The target is NADH dehydrogenase [ubiquinone] 1 alpha subcomplex assembly factor 3 from Tremellomycetes, and the binder is a 70-residue minibinder. Every structure and binding outcome here is computed rather than measured.

Target sequence: MLRTQLARSLRAATARPLAARAFHTTPATRLQNLFETPENPPLSVHKLTDKGFILSDGLVVPGGAIFAEGKVFLWDVDPPRGDGSQGIDKAWAGWGVERFAVFERLVPRPEILLFGTGARVIPAPPEIRDYISSLGIQLDIMDTRNAASTYNLLFEEGRTVSAALCPLLPVDPRTGGPRSA

Starting binder: MRRFKVSSDHPAFKLDPVPAEEDDGSNIRWPTPAGKSLRLRDINDEGIVTILRIDRDGELHEIELKVEEV

A model of the two together, with the target as the first chain:
């Protein structure tokens, strides 16, 4: 499973974007390109695949993903099961609020969290909705394709938005096979 | 084409060295069924890139991957 990091840190608030994060002592690092950005540049979702995402810079992200603070987090979740017609308890079996605990750590927290529930929208149980609301975050639930598109749009508008995107299919990245067959 | 090896000793993501290849000058990619990739710009001067993983229990892990050009 591939991850991106919050390593050491460096940031700039100037209009010419600015200095990097995992810093070290070398003369000719990418960190010396302070004029580009000190922050992780914002990323958009270019394509959904059946096993994850391809980002605007070509980065391949297997499985689920959270986009927050200009970073991508590899999110080890399966989509809720089925289409929700057999009851929310069955669709959300195995889900708890702990899968969103990263949002307690974000500073600032997003105004909006776009939650993509996989191939179809499946309403989230009250426990999850209440947890996200308790963090002061507006939760918008939709299928993953729509969530990714909406994230790209709001991101381009400069809104403080995060996305939590389930993959379309359950995949066990350790074994390369189906996770919940 | 630039070629690399990627590895990790982290217990939550133990990875024996695997081959990886430069994609389009921006990313390196190793051939797995998932098609994992890394950005070249994220590799620091010591050949380390850190990835962020949230596991099934919601725990955040910072995994240091070692990247060596071959």
């Amino acid at each position: 499973m591939l991850r991106t990091q919050l390593a050491r840190s460096l940031r700039a608030a100037t209009a010419r974007p600015l200095a990097a994060r995992a810093f070290h002592t070398t003369p000719a690092t990418r960190l010396q390109n302070l004029f580009e950005t000190p922050e992780n540049p914002p990323l958009s979702v270019h394509k959904l695949t059946d096993k994850g995402f391809i980002l605007s810079d070509g980065l391949v992200v297997p499985g689920g993903a959270i986009f927050a603070e200009g970073k991508v987090f590899l999110w080890d979740v399966d989509p809720p099961r089925g289409d929700g017609s057999q009851g929310i308890d069955k669709a959300w079996a195995g889900w708890g609020v702990e899968r969103f605990a990263v949002f307690e750590r974000l500073v600032p927290r997003p105004e909006i969290l776009l939650f993509g529930t996989g191939a179809r929208v499946i309403p989230a149980p009250p426990e999850i909705r209440d947890y996200i609301s308790s963090l002061g975050i507006q939760l918008d639930i939709m299928d993953t394709r729509n969530a990714a598109s909406t994230y790209n749009l709001l991101f381009e508008e400069g809104r403080t938005v995060s996305a939590a995107l389930c993959p379309l299919l359950p995949v066990d990245p350790r074994t390369g096979g189906p996770r919940s067959a | 084409m630039r070629r690399f090896k990627v590895s990790s000793d982290h217990p939550a993501f133990k990875l024996d060295p695997v081959p990886a290849e430069e994609d389009d000058g921006s990313n390196i990619r190793w051939p797995t069924p998932a098609g994992k990739s890394l950005r070249l710009r994220d590799i620091n001067d010591e050949g380390i890139v850190t990835i962020l993983r949230i596991d099934r229990d919601g725990e955040l892990h910072e995994i240091e991957l070692k990247v060596e050009e071959v």

The site includes the target's strand segments G58 to P62 and K71 to W75, the acidic loop residues D57 and D76, and a helix carrying R99 and V102. The starting binder pairs its fifth strand with the target backbone at L74 and D76, while its third and fourth strands reach target D57 to V60. Swaps always refer to the binder. Each mutant is built on and compared with the reference, the best design so far.

Problem. What is the predicted binding consequence of N27R, G35E, S37N and L52N?

Solution. Reduced binding. Binder positions 27 and 37 lose their hydrogen bonds to the backbone of target D57 and V60. Binder N52 keeps the strand pairing but gives up leucine's contact with target K71. The binder moves, and its R53 loses a salt bridge to target D76. No single swap can be blamed.

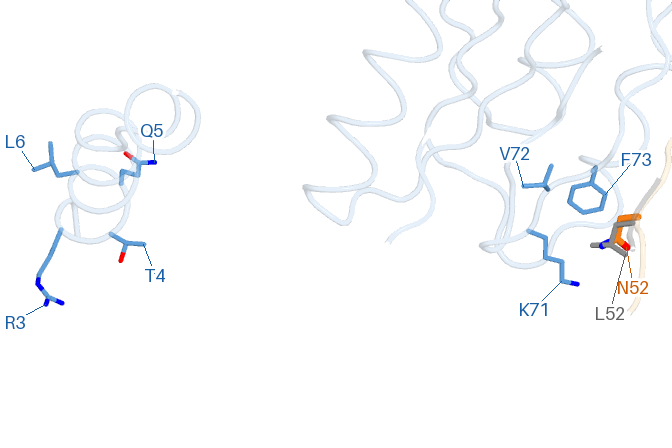
L52N near target K71, V72 and F73, with the old side chain gray, the new one orange and target residues blue. Dashes in these pictures mark polar contacts in a single prediction; the discussion ignores those that don't recur across predictions.

Problem. What do K14P, P33G and K36M do to the modelled strength of the complex?

Solution. They strengthen it, and this mutant becomes the reference. Binder K14 had no lasting contact, whereas P14 rests against target R174 and hydrogen-bonds to it through the backbone. Binder M36 adds target L74 to lysine's contact with P62, plausibly because methionine suits that nonpolar surface. G33 only grazes the target. The binder also repositions, so credit belongs to the set.

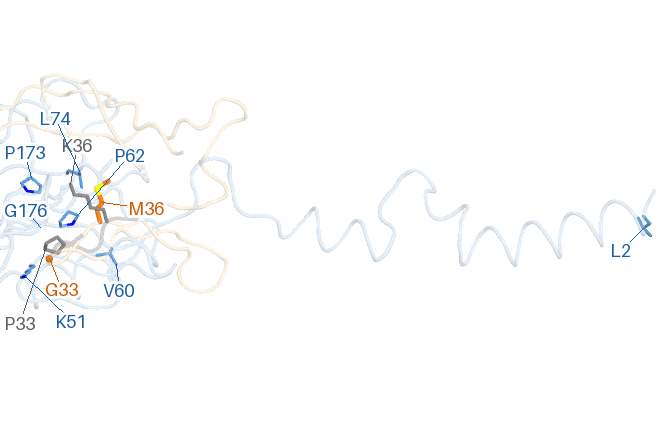
K36M and P33G with target K51, V60, P62, L74, P173 and G176.

Problem. Should R39L, L52K and R56Q together be expected to gain binding?

Solution. No, predicted binding drops sharply. Binder L39 and Q56 cannot make the salt bridges that the arginines made with target D57 and D78. Binder K52 puts a positive charge beside target K71, where leucine offered nonpolar contact. Lost attraction and added repulsion probably compound each other.

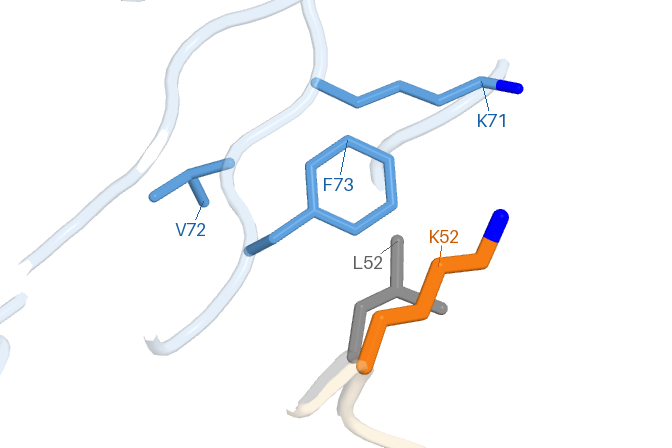
L52K beside target K71, V72 and F73.

Problem. What is expected when the binder carries F13Y, R39M, R56Y and D57N?

Solution. Binding probably deteriorates. Binder M39 still touches target D57 and L59, but without a salt bridge. Binder Y56 lies against target D76 and R99 and gives up the bridge to D78. Binder Y13 gains a hydrogen bond to the backbone of target P173, and N57 stays peripheral. The lost charge pairs may outweigh the gains.

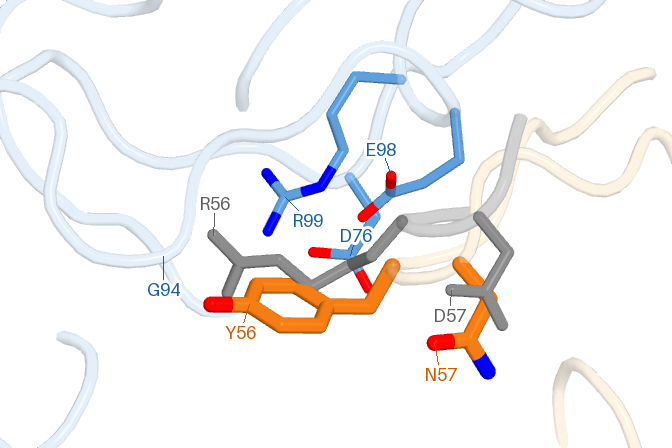
R56Y and D57N near target D76, E98 and R99, with the old binder laid onto the new pose.

Problem. How would you summarise the predicted effect of A34Q, D55N and D57A?

Solution. Essentially unaltered binding, so the reference stays. Binder Q34 loses alanine's backbone hydrogen bond with target G176, but neighbouring G35 gains one with target T175, perhaps an even trade. Binder positions 55 and 57 hardly reach the target with either side chain.

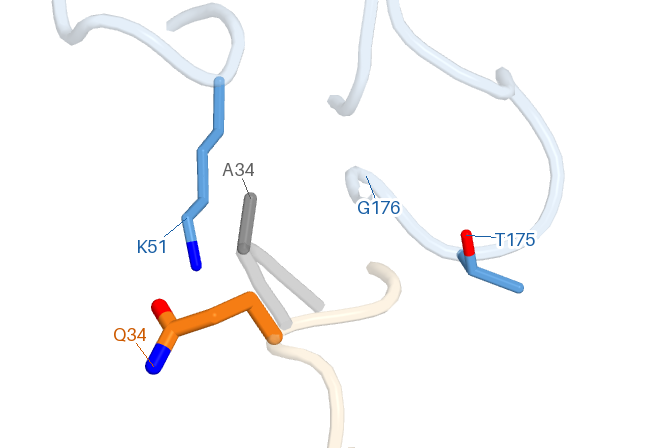
A34Q with target K51, T175 and G176.

Problem. What do F13Y and I54G do to the computed strength of the complex?

Solution. They weaken it greatly. Binder I54 nestled among target F73, W75 and V102. Glycine keeps the backbone hydrogen bonds to target L74 and D76 but leaves that hydrophobic patch unfilled, which suggests that strand pairing alone is insufficient. Binder Y13 also loses contact with target P173, so the cost may be shared.

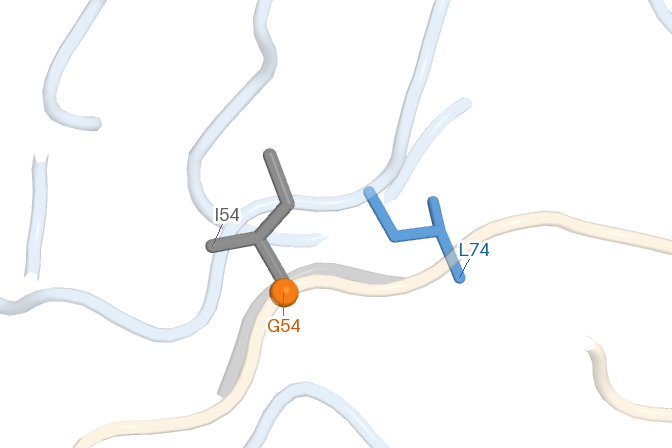
I54G beside target L74, with the old binder laid onto the new pose.

Problem. Should R39Q, R53L, I54M and R56L be considered a gain-of-binding combination?

Solution. No, it is predicted to lose binding. Removing these binder arginines removes the salt bridges to target D57, D76 and D78, although Q39 still hydrogen-bonds to D57. Binder M54 reaches target W75, A101 and V102 but misses F73. The acidic residues seem poorly served by leucine partners.

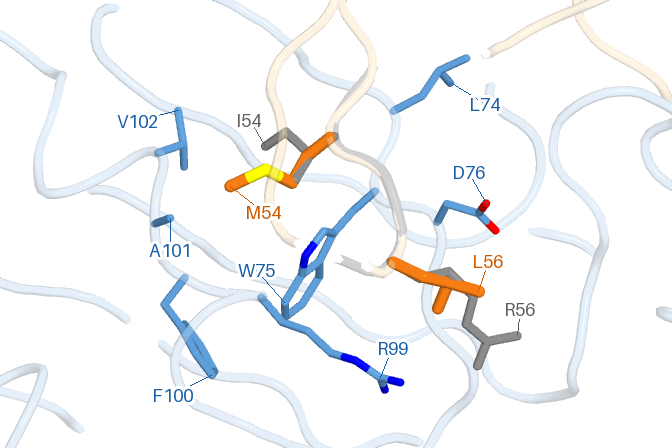
I54M and R56L among target L74, W75, D76, R99, A101 and V102.

Problem. What happens to modelled binding with F13Y, P14R and S37T?

Solution. It deteriorates badly. Binder positions 13 and 14 both let go of the target loop around R174, where the new arginine would meet a like charge. Binder S37, on the fourth strand, held the backbone of target V60 through both its hydroxyl and its own backbone. T37 merely touches target L59 in a displaced pose, despite also having a hydroxyl.

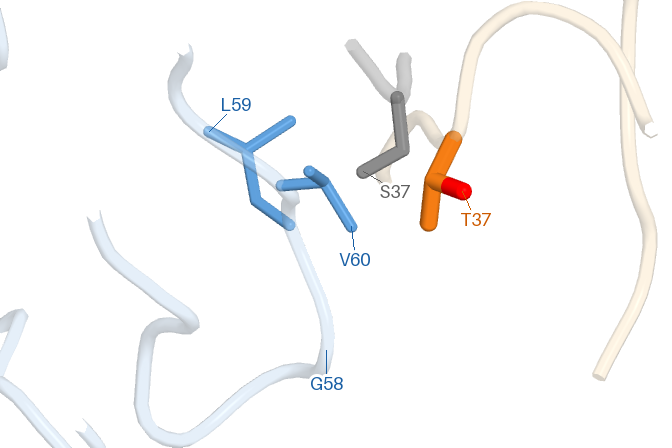
S37T beside target G58, L59 and V60.

Problem. What binding consequence is predicted for S37P, R39L, R53K and R56G?

Solution. Greatly reduced binding. No reliable arrangement of the complex emerges, so new contacts cannot be read. Proline lacks the backbone NH and the hydroxyl with which binder S37 could hold target V60, and L39 and G56 cannot pair with the charges of target D57 and D78. Any of these could contribute.

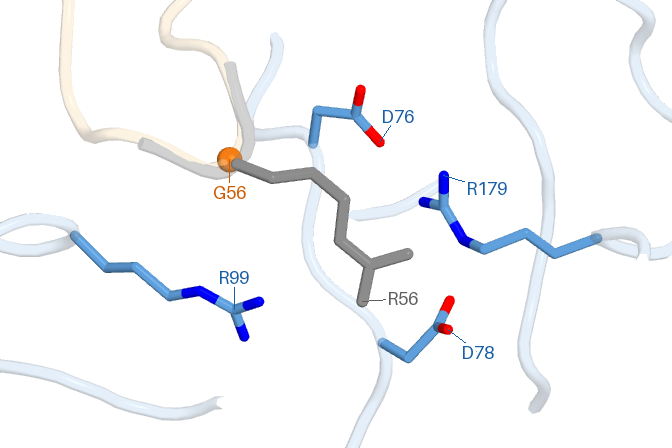
R56G with target D76, D78, R99 and R179.

Problem. What do L38M and G58T do to the predicted strength of the complex?

Solution. They weaken it. Binder position 38 only brushes target L59 either way, while binder T58 makes fuller contact with target E98 and R99 than glycine did. The contacts do not explain the loss, though threonine may fit the local backbone less easily.

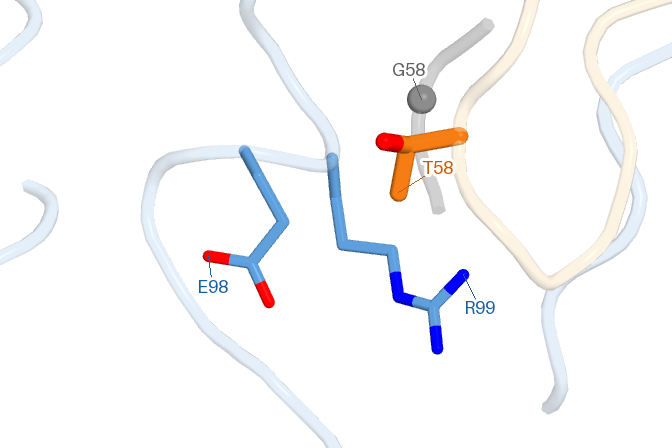
G58T next to target E98 and R99.

Problem. Should R53Y be considered a gain-of-binding mutant?

Solution. Yes, it is predicted to gain binding and becomes the reference. On the fifth strand, tyrosine keeps arginine's contacts with target L74 and D76 and replaces the D76 salt bridge with a hydrogen bond. Binder F13 now touches target L74 in place of M36. This lone swap earns the credit, probably because a ring with a hydroxyl suits a leucine and an aspartate together.

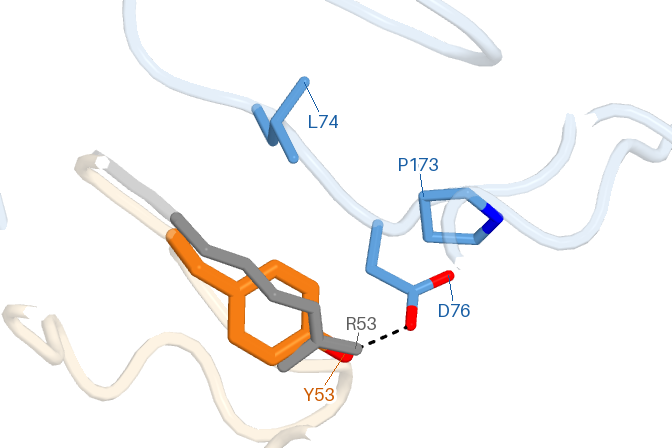
R53Y with target L74, D76 and P173.

Problem. What is expected to happen when the binder carries Y53G and D55N?

Solution. Binding probably deteriorates. Binder G53 scarcely reaches target L74 and loses the hydrogen bond to D76. Binder N55 remains marginal, as it was in the earlier neutral mutant, so the missing tyrosine is the likelier cause.

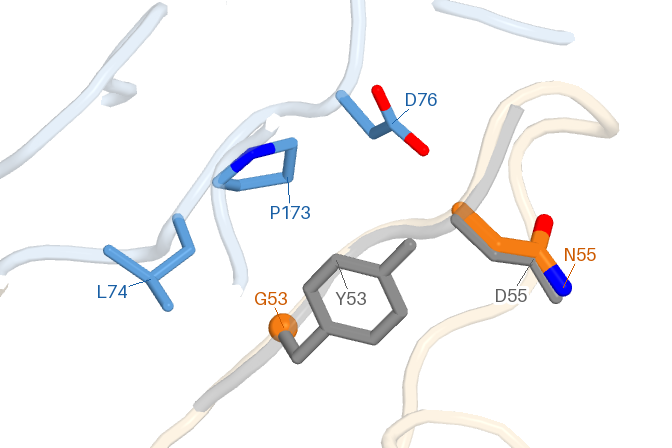
Y53G and D55N near target L74, D76 and P173.

Problem. What is the computed binding consequence of N27K and R56Y?

Solution. Enhanced binding, and both swaps enter the reference. Binder N27 had only fleeting contacts by now, whereas the longer K27 hydrogen-bonds to the backbone of target D57 and lies along G58 and L59. Binder Y56 trades salt bridges with target D76 and D78 for a hydrogen bond to D78, and no longer holds a positive charge near target R99 and R179. Either swap may help.

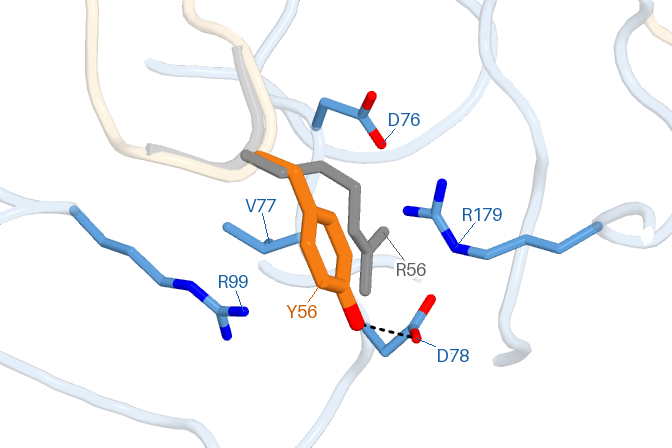
R56Y among target D76, D78, R99 and R179.

Problem. What do L15I, L38S, R39I and I54K do to the modelled strength of the complex?

Solution. They weaken it severely, leaving no dependable pose. Binder K54 would bring a charge to the hydrophobic patch of target F73, W75 and V102, and I39 cannot bridge to target D57. These are likelier causes than positions 15 and 38, which had little target contact, though an effect on the binder's fold is possible.

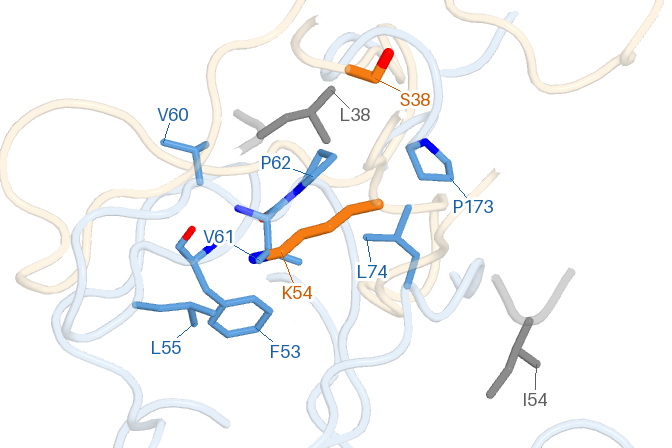
I54K and L38S near target F53, L55, V60 and L74, with the mutant laid onto the earlier design's pose.

Problem. Should S37F and Y56N be expected to gain binding?

Solution. No, the prediction is a loss. Binder F37 touches target L59 and V60 but lacks serine's hydrogen bonds. Binder N56 finds hydrogen bonds to target D76 and R99 while leaving D78 and R179. The binder moves, and its K27 releases the backbone of target D57.

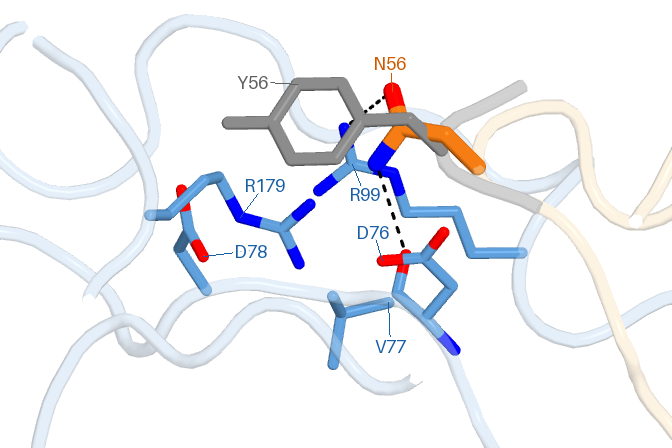
Y56N with target D76, D78, R99 and R179.

Problem. What happens to predicted binding when the binder carries Y56R?

Solution. It deteriorates sharply. Arginine restores the salt bridges to target D76 and D78, but also the like charge near target R99 and R179, and the binder adopts a different pose. Tyrosine is clearly favored in this background, although the local contacts alone may not explain so large a loss.

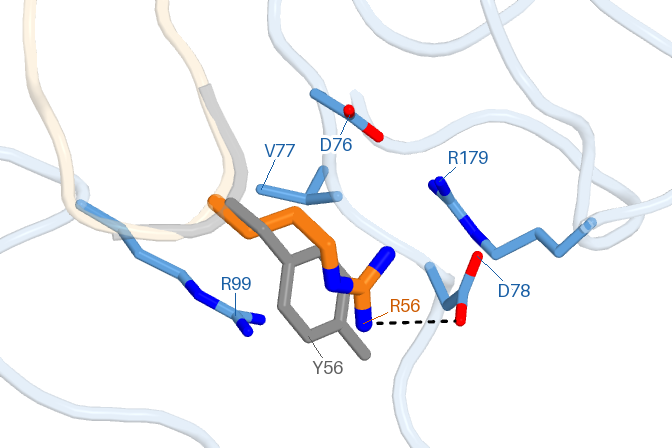
Y56R beside target D76, D78, R99 and R179.

Problem. What is the predicted binding consequence of R29G, P31L, G35K and Y56R?

Solution. Enhanced binding, and this mutant becomes the reference. Binder R56 has the same charged neighbours as in the previous mutant, so the other swaps, as a group, make the difference. Yet binder G29 and L31 make no lasting contact, and K35 only skims target V60. They may act by reshaping the binder's loop, since its A34 gains a backbone hydrogen bond with target T175 and its A12 gains one to target R174.

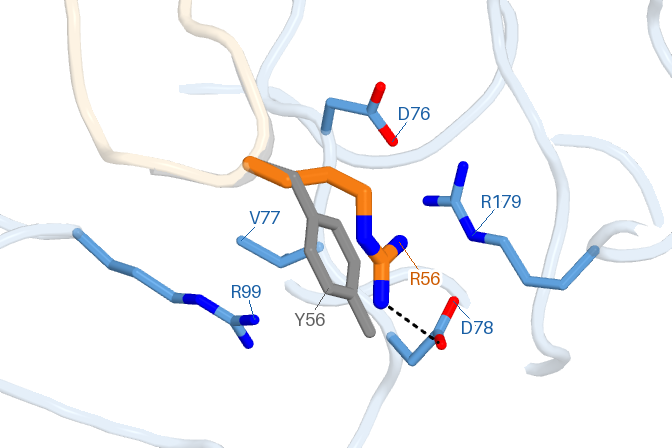
Y56R with target D76, V77, D78, R99 and R179.

This last mutant is the best design overall, with a confidently modelled interface and far better predicted binding than the start. It carries K14P, N27K, R29G, P31L, P33G, G35K, K36M and R53Y, with position 56 back to arginine.

Final binder: MRRFKVSSDHPAFPLDPVPAEEDDGSKIGWLTGAKMSLRLRDINDEGIVTILYIDRDGELHEIELKVEEV

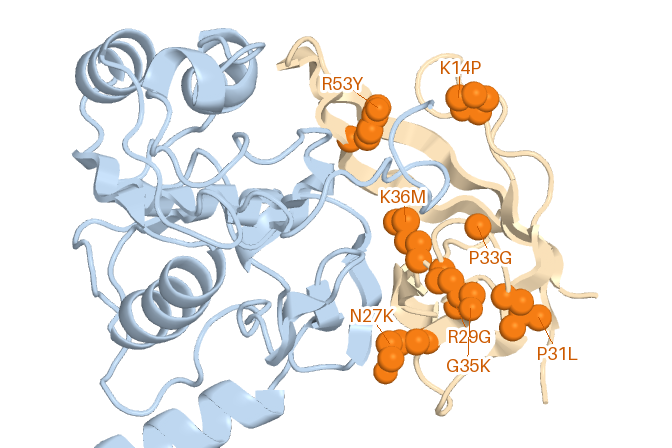
The final complex, with the target pale blue, the binder pale orange and side chains that differ from the start as orange spheres.

The predictions favor a binder strand paired with target L74 and D76, carrying leucine at 52 against target K71 and F73, tyrosine at 53 over L74 and D76, and isoleucine at 54 against F73, W75 and V102. Alongside it, they favor serine at 37 for the backbone of target V60, arginine at 39 for target D57, and lysine at 27 for the backbone of that same aspartate. Nonpolar F13 and M36 cover target L74, while binder loop backbone meets target R174 and T175. Position 56 faces mixed charges, and whether tyrosine or arginine suits it depends on the rest of the binder.

The predictions argue against lysine at 52 or 54, glycine at 53 or 54, and replacing S37 or R39, with the caution that all those swaps were tested in combination with others.